# Single substitutions in a minibinder against an SCP2 domain-containing protein

The target was an SCP2 domain-containing protein from a Verrucomicrobiota bacterium, with the sequence: MKNERAYVLLAFTALALASPCQAQHRGTSRQHNSTPQQALDKRQDAFQGDKAKGVHASYQWELSGPNGGDWWLIVNDGTYTMGRGKIHNPSVIFVASDEDWVAMSNKTLNVPLAYLTGRLKIQGSHRLVKDLDKIFP

The starting design was a 68-residue minibinder: EEIFDAELIVGGDVYAFDLTEKELYEIQDRIKSVEKDPDGGYTVTLVGPDPNNPGKTLTHILKLKKKQ

A model of the two together, with the target as the first chain:
């Protein structure tokens, strides 16, 4: 008697039909970052000091790959500082490949999808991640 | 290809984004249940690994509506 659940969606995935080749269509930003460093540097230009008021948090990036490395960002009540390396006891840790971080920054990789599939790992408070997105849009 | 307006709920926060039918198929193995909402959309319960607790799982709620 059960019907209309996920089975409707899954039934269409079982067909071994040739998928049409689709060109990538991006009706989005003209952002063009080639490395994580470039992406993080450019994101700093978007800083919203008013959104940082009352925020006290530290963010750590741990990015793998040839252009990867470690970066940190500390937000302190309307201001921020950023540097290379690892900090002690960060509030949030982002883990991804260098390529995936760049793709997310260029909006060619869907960030919530990357999170759901494990391509972006987030350790710590998701509230503070939302704060970061408000401070650096 | 069908596009959905998606909302992912994490820790009480809502993250809105576009989700294609192809992308939905990419996460199908994480789908625990699907309920049809009164407004014609869907509430999808997802289960996946918890990155903060190895060996444990997390549940997420994904709200879907067909994009107009």

In the starting model, binder Leu8, Ile27 and Leu46 gathered around target Leu116, while binder Phe17 lay against target Asn110 and Pro112. Binder Asp13 met a basic patch at target Arg127 and Lys130, and binder Tyr25 rested on target Leu9 and Thr13. All structures and binding effects described here were computed rather than measured, and may be mistaken.

Each candidate carried one substitution in the binder and was compared with the working design, the best found up to that point.

## L19M

Predicted affinity fell with L19M, and the starting design was retained. Leu19, on the binder's second strand, had only grazed target Leu113. The methionine variant could not be placed reliably on the target, so its contacts offered no explanation.

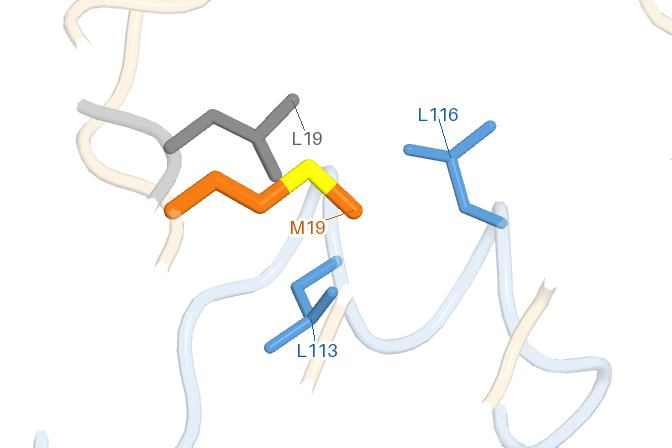
L19M near target Leu113 and Leu116, with the old side chain in gray, the new one in orange and target residues in blue. Here and below, any dashes link polar atoms that lie close in one sampled model; only those that persist from model to model count as bonds in the text.

## E23W

E23W was strongly disfavored by the calculation and was discarded. Glu23, in the binder's helix, had rested against target Leu113, whereas the tryptophan variant gave no dependable model of the complex. The large indole ring may have been too bulky for this spot.

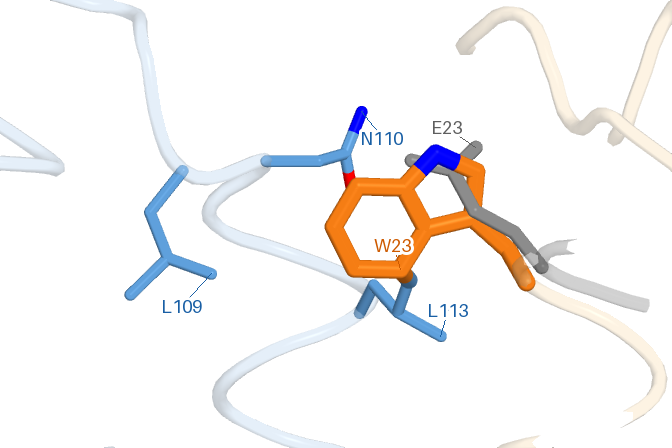
E23W beside target Leu109, Asn110 and Leu113.

## E26L

E26L left predicted affinity about the same and was not kept. Glu26 of the binder's helix had brushed target Leu113. Although the binder shifted, leucine only skimmed target Leu113 and Thr117, probably burying too little surface to benefit from being hydrophobic.

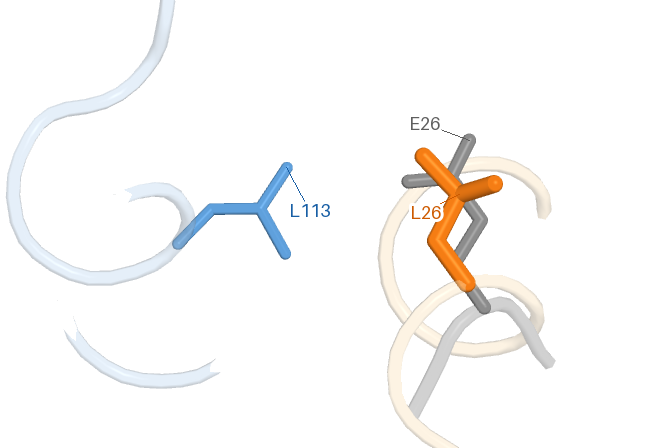
E26L with target Leu113.

## P51N

P51N was predicted to improve binding, and this candidate became the working design. Pro51, in a binder loop, had made only glancing contact with target Ile122 and Gln123. Asparagine settled against target Lys121 and Ile122 and formed a hydrogen bond to the Ile122 backbone. Unlike proline, it can donate hydrogen bonds and leaves the backbone freer, either of which may have helped the loop engage this target strand.

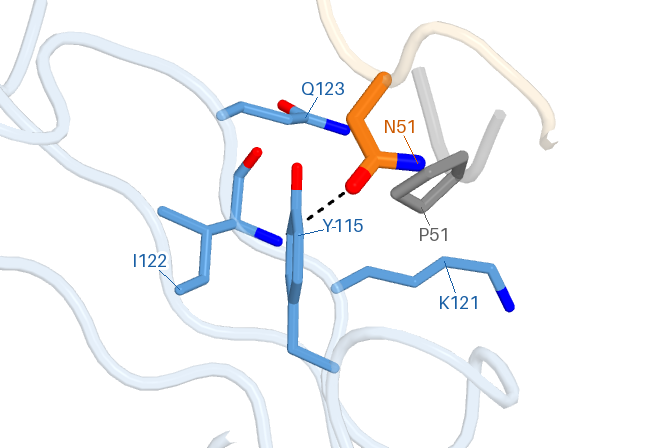
P51N among target Tyr115, Lys121, Ile122 and Gln123.

## D13E

Predicted affinity rose sharply with D13E, making P51N/D13E the working design. Asp13, on the binder's second strand, had formed a salt bridge with target Arg127 and touched Lys130. Glutamate lay against target His126, Arg127 and Lys130, though without the salt bridge.

Nearby, binder Tyr15 gained a hydrogen bond to target His126 and contact with target Val129, and binder Asp18 gained a backbone hydrogen bond with target Arg26. The extra methylene plausibly let the strand seat better while keeping a negative charge beside the basic patch.

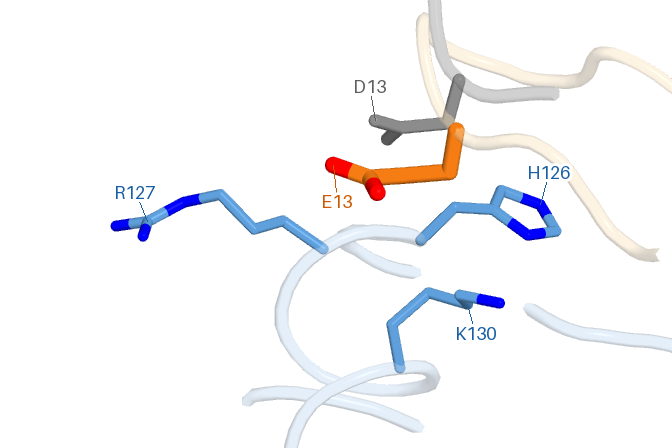
D13E with target His126, Arg127 and Lys130.

## G11D

The calculation neither favored nor disfavored G11D, so the working design stood. Gly11, in a binder loop, had no persistent contact with the target, and aspartate reached only the fringe of target His126, apparently too little to matter.

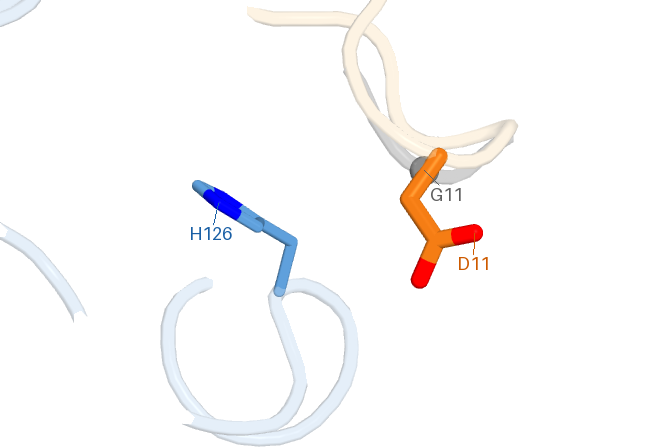
G11D near target His126, with the old binder superimposed on the new pose.

## R30K

R30K made little difference to predicted binding and was not adopted. Arg30, in the binder's helix, had touched target Leu116 and hydrogen-bonded to its backbone. Lysine contacted target Leu116 and Thr117 without that bond, while binder His60 lost its hydrogen bond to target Tyr115 and gained contact with Leu116. The added packing may have offset the lost bonds.

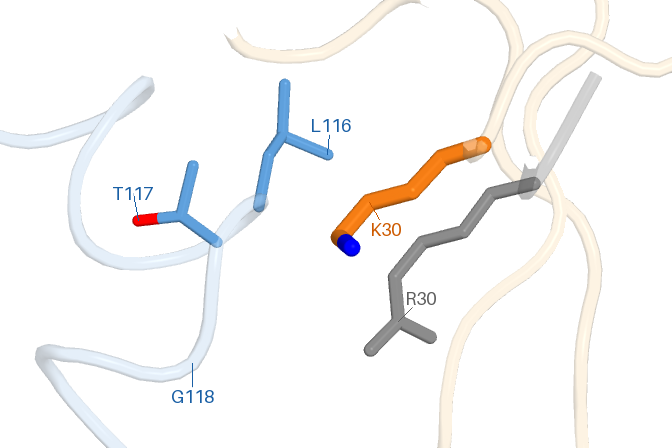
R30K beside target Leu116, Thr117 and Gly118.

## N52D

With N52D, predicted affinity held steady, and asparagine was retained. At this binder loop position, both residues hydrogen-bonded to the backbone of target Gly124. Their similar shapes preserved the interaction, and the added charge brought no evident benefit.

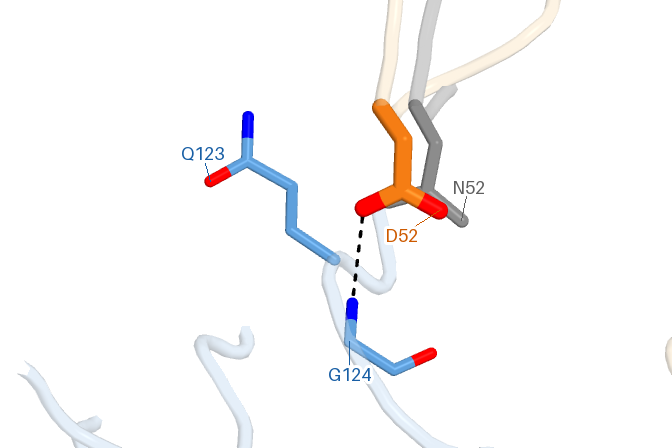
N52D with target Gln123 and Gly124.

## E13H

E13H was predicted to impair binding severely and was rejected. Binder His13 still met target His126 and Arg127 but lacked glutamate's contact with Lys130. A rigid, mostly neutral ring probably complemented this basic patch less well than a flexible acid.

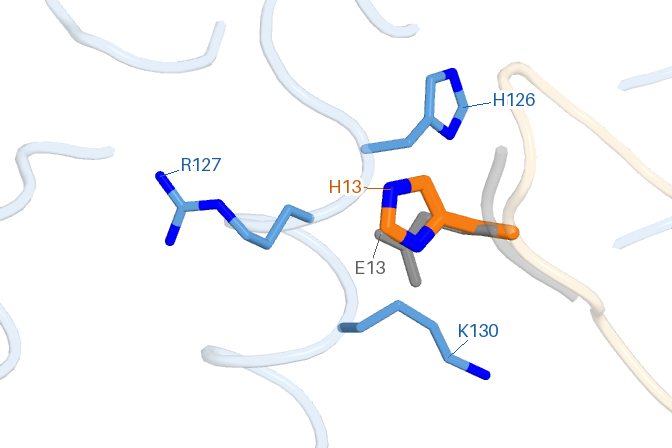
E13H alongside target His126, Arg127 and Lys130.

## L24M

Predicted affinity was essentially unchanged by L24M, which was set aside. Methionine, like leucine, gave the binder's helix a hydrophobic contact with target Phe12. Target Arg26 lost its backbone hydrogen bond with binder Asp18 and its salt bridge with binder Glu23, suggesting that neither was essential.

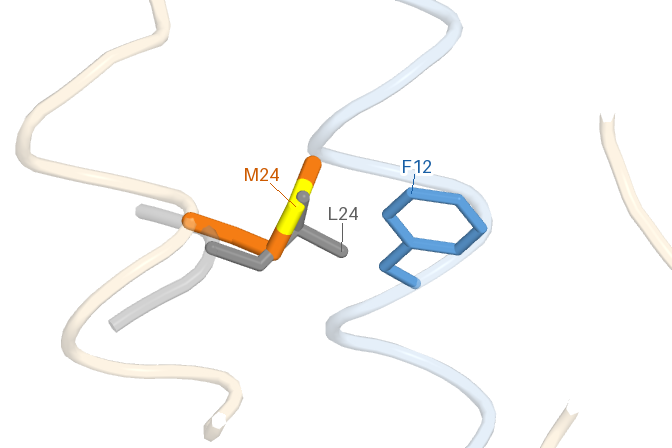
L24M against target Phe12.

## E13L

The calculation disfavored E13L, and glutamate stayed. Leucine touched the same target residues, His126, Arg127 and Lys130, but offered them no complementary charge. Binder Tyr15 lost its hydrogen bond to target His126 and its contact with Val129, and binder Val10 parted from target Tyr115. A new hydrogen bond from binder Arg30 to the backbone of target Thr117 evidently did not compensate.

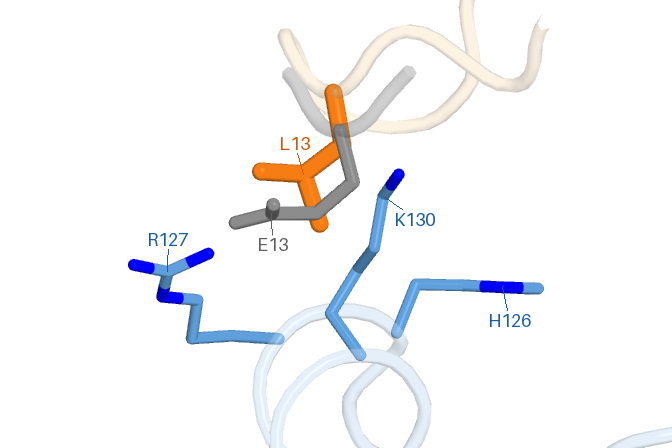
E13L next to target His126, Arg127 and Lys130.

## E2Q

E2Q had no appreciable effect on predicted affinity and was not carried forward. Neither residue at this loop position near the binder's amino terminus made lasting contact with the target. Binder Arg30 gained a hydrogen bond to the backbone of target Thr117, with no apparent advantage.

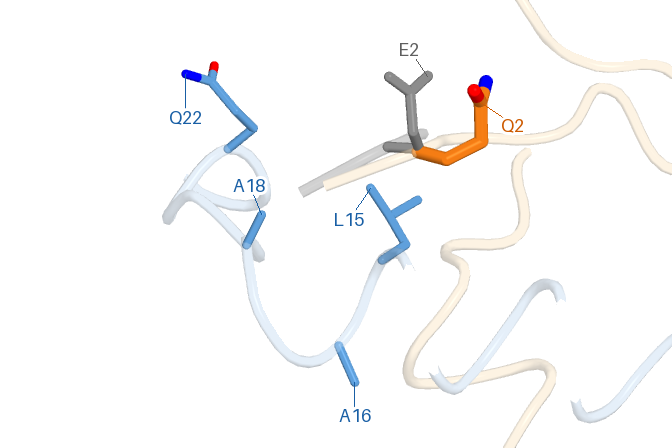
E2Q with target Leu15, Ala16, Ala18 and Gln22.

## E13K

Predicted affinity fell steeply with E13K, and the candidate was dropped. Binder Glu13 had lain against target His126, Arg127 and Lys130, but no trustworthy arrangement emerged for the lysine variant. Repulsion between like charges was a likely cause, consistent with the preference for glutamate over histidine and leucine.

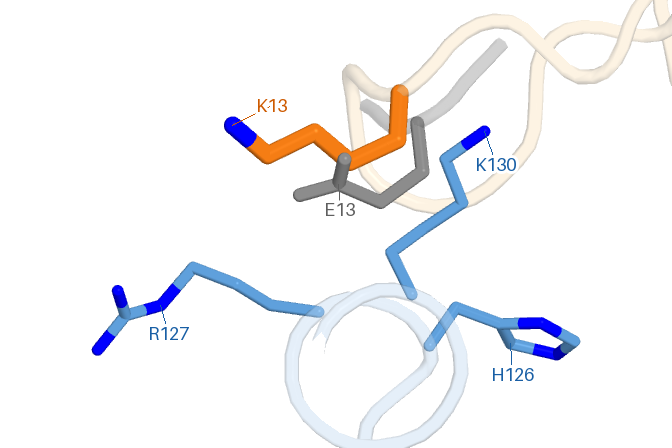
E13K superimposed on the earlier design's pose, with target His126, Arg127 and Lys130.

## E2I

E2I was predicted neither to improve nor to impair binding, leaving the working design in place. Like glutamate, isoleucine found no steady partner on the target. The binder shifted at little apparent cost, losing the bonds from its Asp18 and Glu23 to target Arg26 and the contact between its Gln28 and target Leu9.

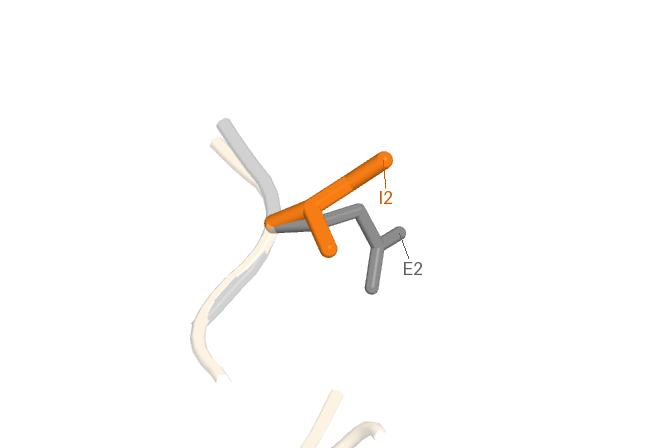
E2I with the old binder superimposed on the new pose and no target residue near enough to draw.

## L24V

The calculation was indifferent to L24V, and leucine was kept. The smaller valine still reached target Phe12. Binder Asp18 and Glu23 lost their bonds to target Arg26 and binder Gln28 left target Leu9, while binder Arg30 gained a hydrogen bond to the backbone of target Thr117. Position 24 thus appeared to accept hydrophobic side chains of several shapes.

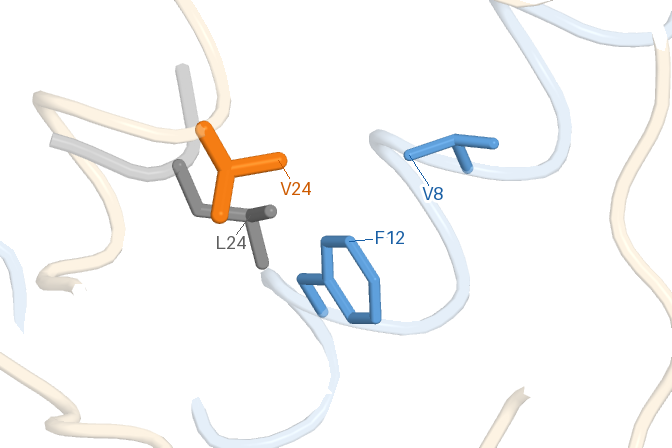
L24V beside target Val8 and Phe12.

## Q28M

Q28M caused a large fall in predicted affinity and was rejected. Gln28, in the binder's helix, had rested on target Leu9. Methionine touched both Leu9 and Arg5 of the target, and binder Arg30 gained packing and a hydrogen bond with target Thr117.

However, binder Leu8 lost contact with target Tyr115, binder Tyr15 with target Val129, and binder Asp18 its backbone hydrogen bond with target Arg26. Accommodating the nonpolar side chain on the helix may have loosened the fit of the strands.

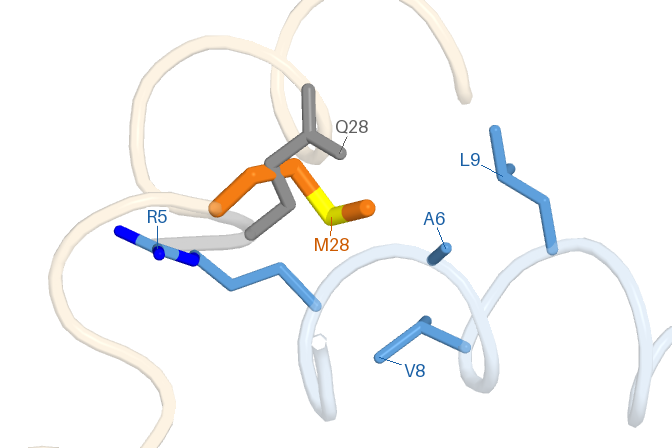
Q28M among target Arg5, Ala6, Val8 and Leu9.

## L8W

L8W was heavily disfavored by the calculation and was not kept. Leu8, on the binder's first strand, had nestled against target Tyr115 and Leu116. Tryptophan reached target Pro112 as well, but the binder moved, bringing its Glu23 to target Asn110 and its Ile27 to target Leu113. Binder Val10, Tyr15 and Asp18 lost their respective interactions with target Tyr115, Val129 and Arg26. The bulky ring probably pushed the strands out of position.

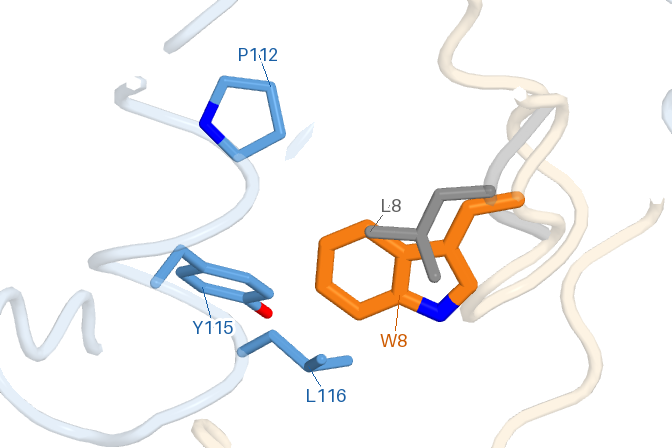
L8W with target Pro112, Tyr115 and Leu116, the old binder superimposed on the new pose.

## The resulting design

The best design overall was D13E/P51N, with predicted affinity far above that of the start: EEIFDAELIVGGEVYAFDLTEKELYEIQDRIKSVEKDPDGGYTVTLVGPDNNNPGKTLTHILKLKKKQ

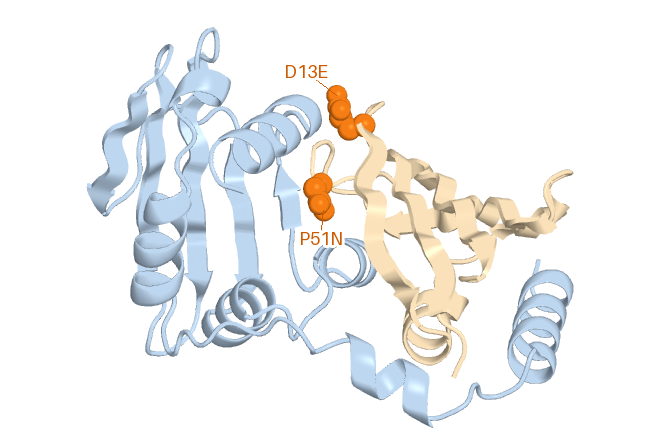
The whole final complex, with the target in pale blue, the binder in pale orange and the side chains that differ from the start as orange spheres.

## What the predictions favored

The clearest preference was for glutamate at binder position 13, facing target His126, Arg127 and Lys130. Both reach and negative charge seemed to matter, since leucine was disfavored and aspartate, histidine and lysine strongly so. At binder position 51, the predictions favored asparagine, able to hydrogen-bond to the target backbone, over proline.

Binder Leu8, Ile27 and Leu46 covered target Leu116 with aliphatic side chains, while binder Val10 and His60 met target Tyr115, although only Leu8 of these was varied. Contact between binder Tyr15 and target Val129 appeared with the largest gain and vanished in several disfavored candidates, so it seemed worth preserving. Binder position 24 accepted leucine, methionine or valine against target Phe12, and positions 2, 11, 26, 30 and 52 tolerated the substitutions tried.

The predictions argued against tryptophan at binder positions 8 and 23, methionine in place of Leu19 or Gln28, and positive charge at position 13. They favored moderately sized hydrophobic groups around target Leu116, a polar partner for the backbone of target Ile122, and a long acidic side chain at the basic patch.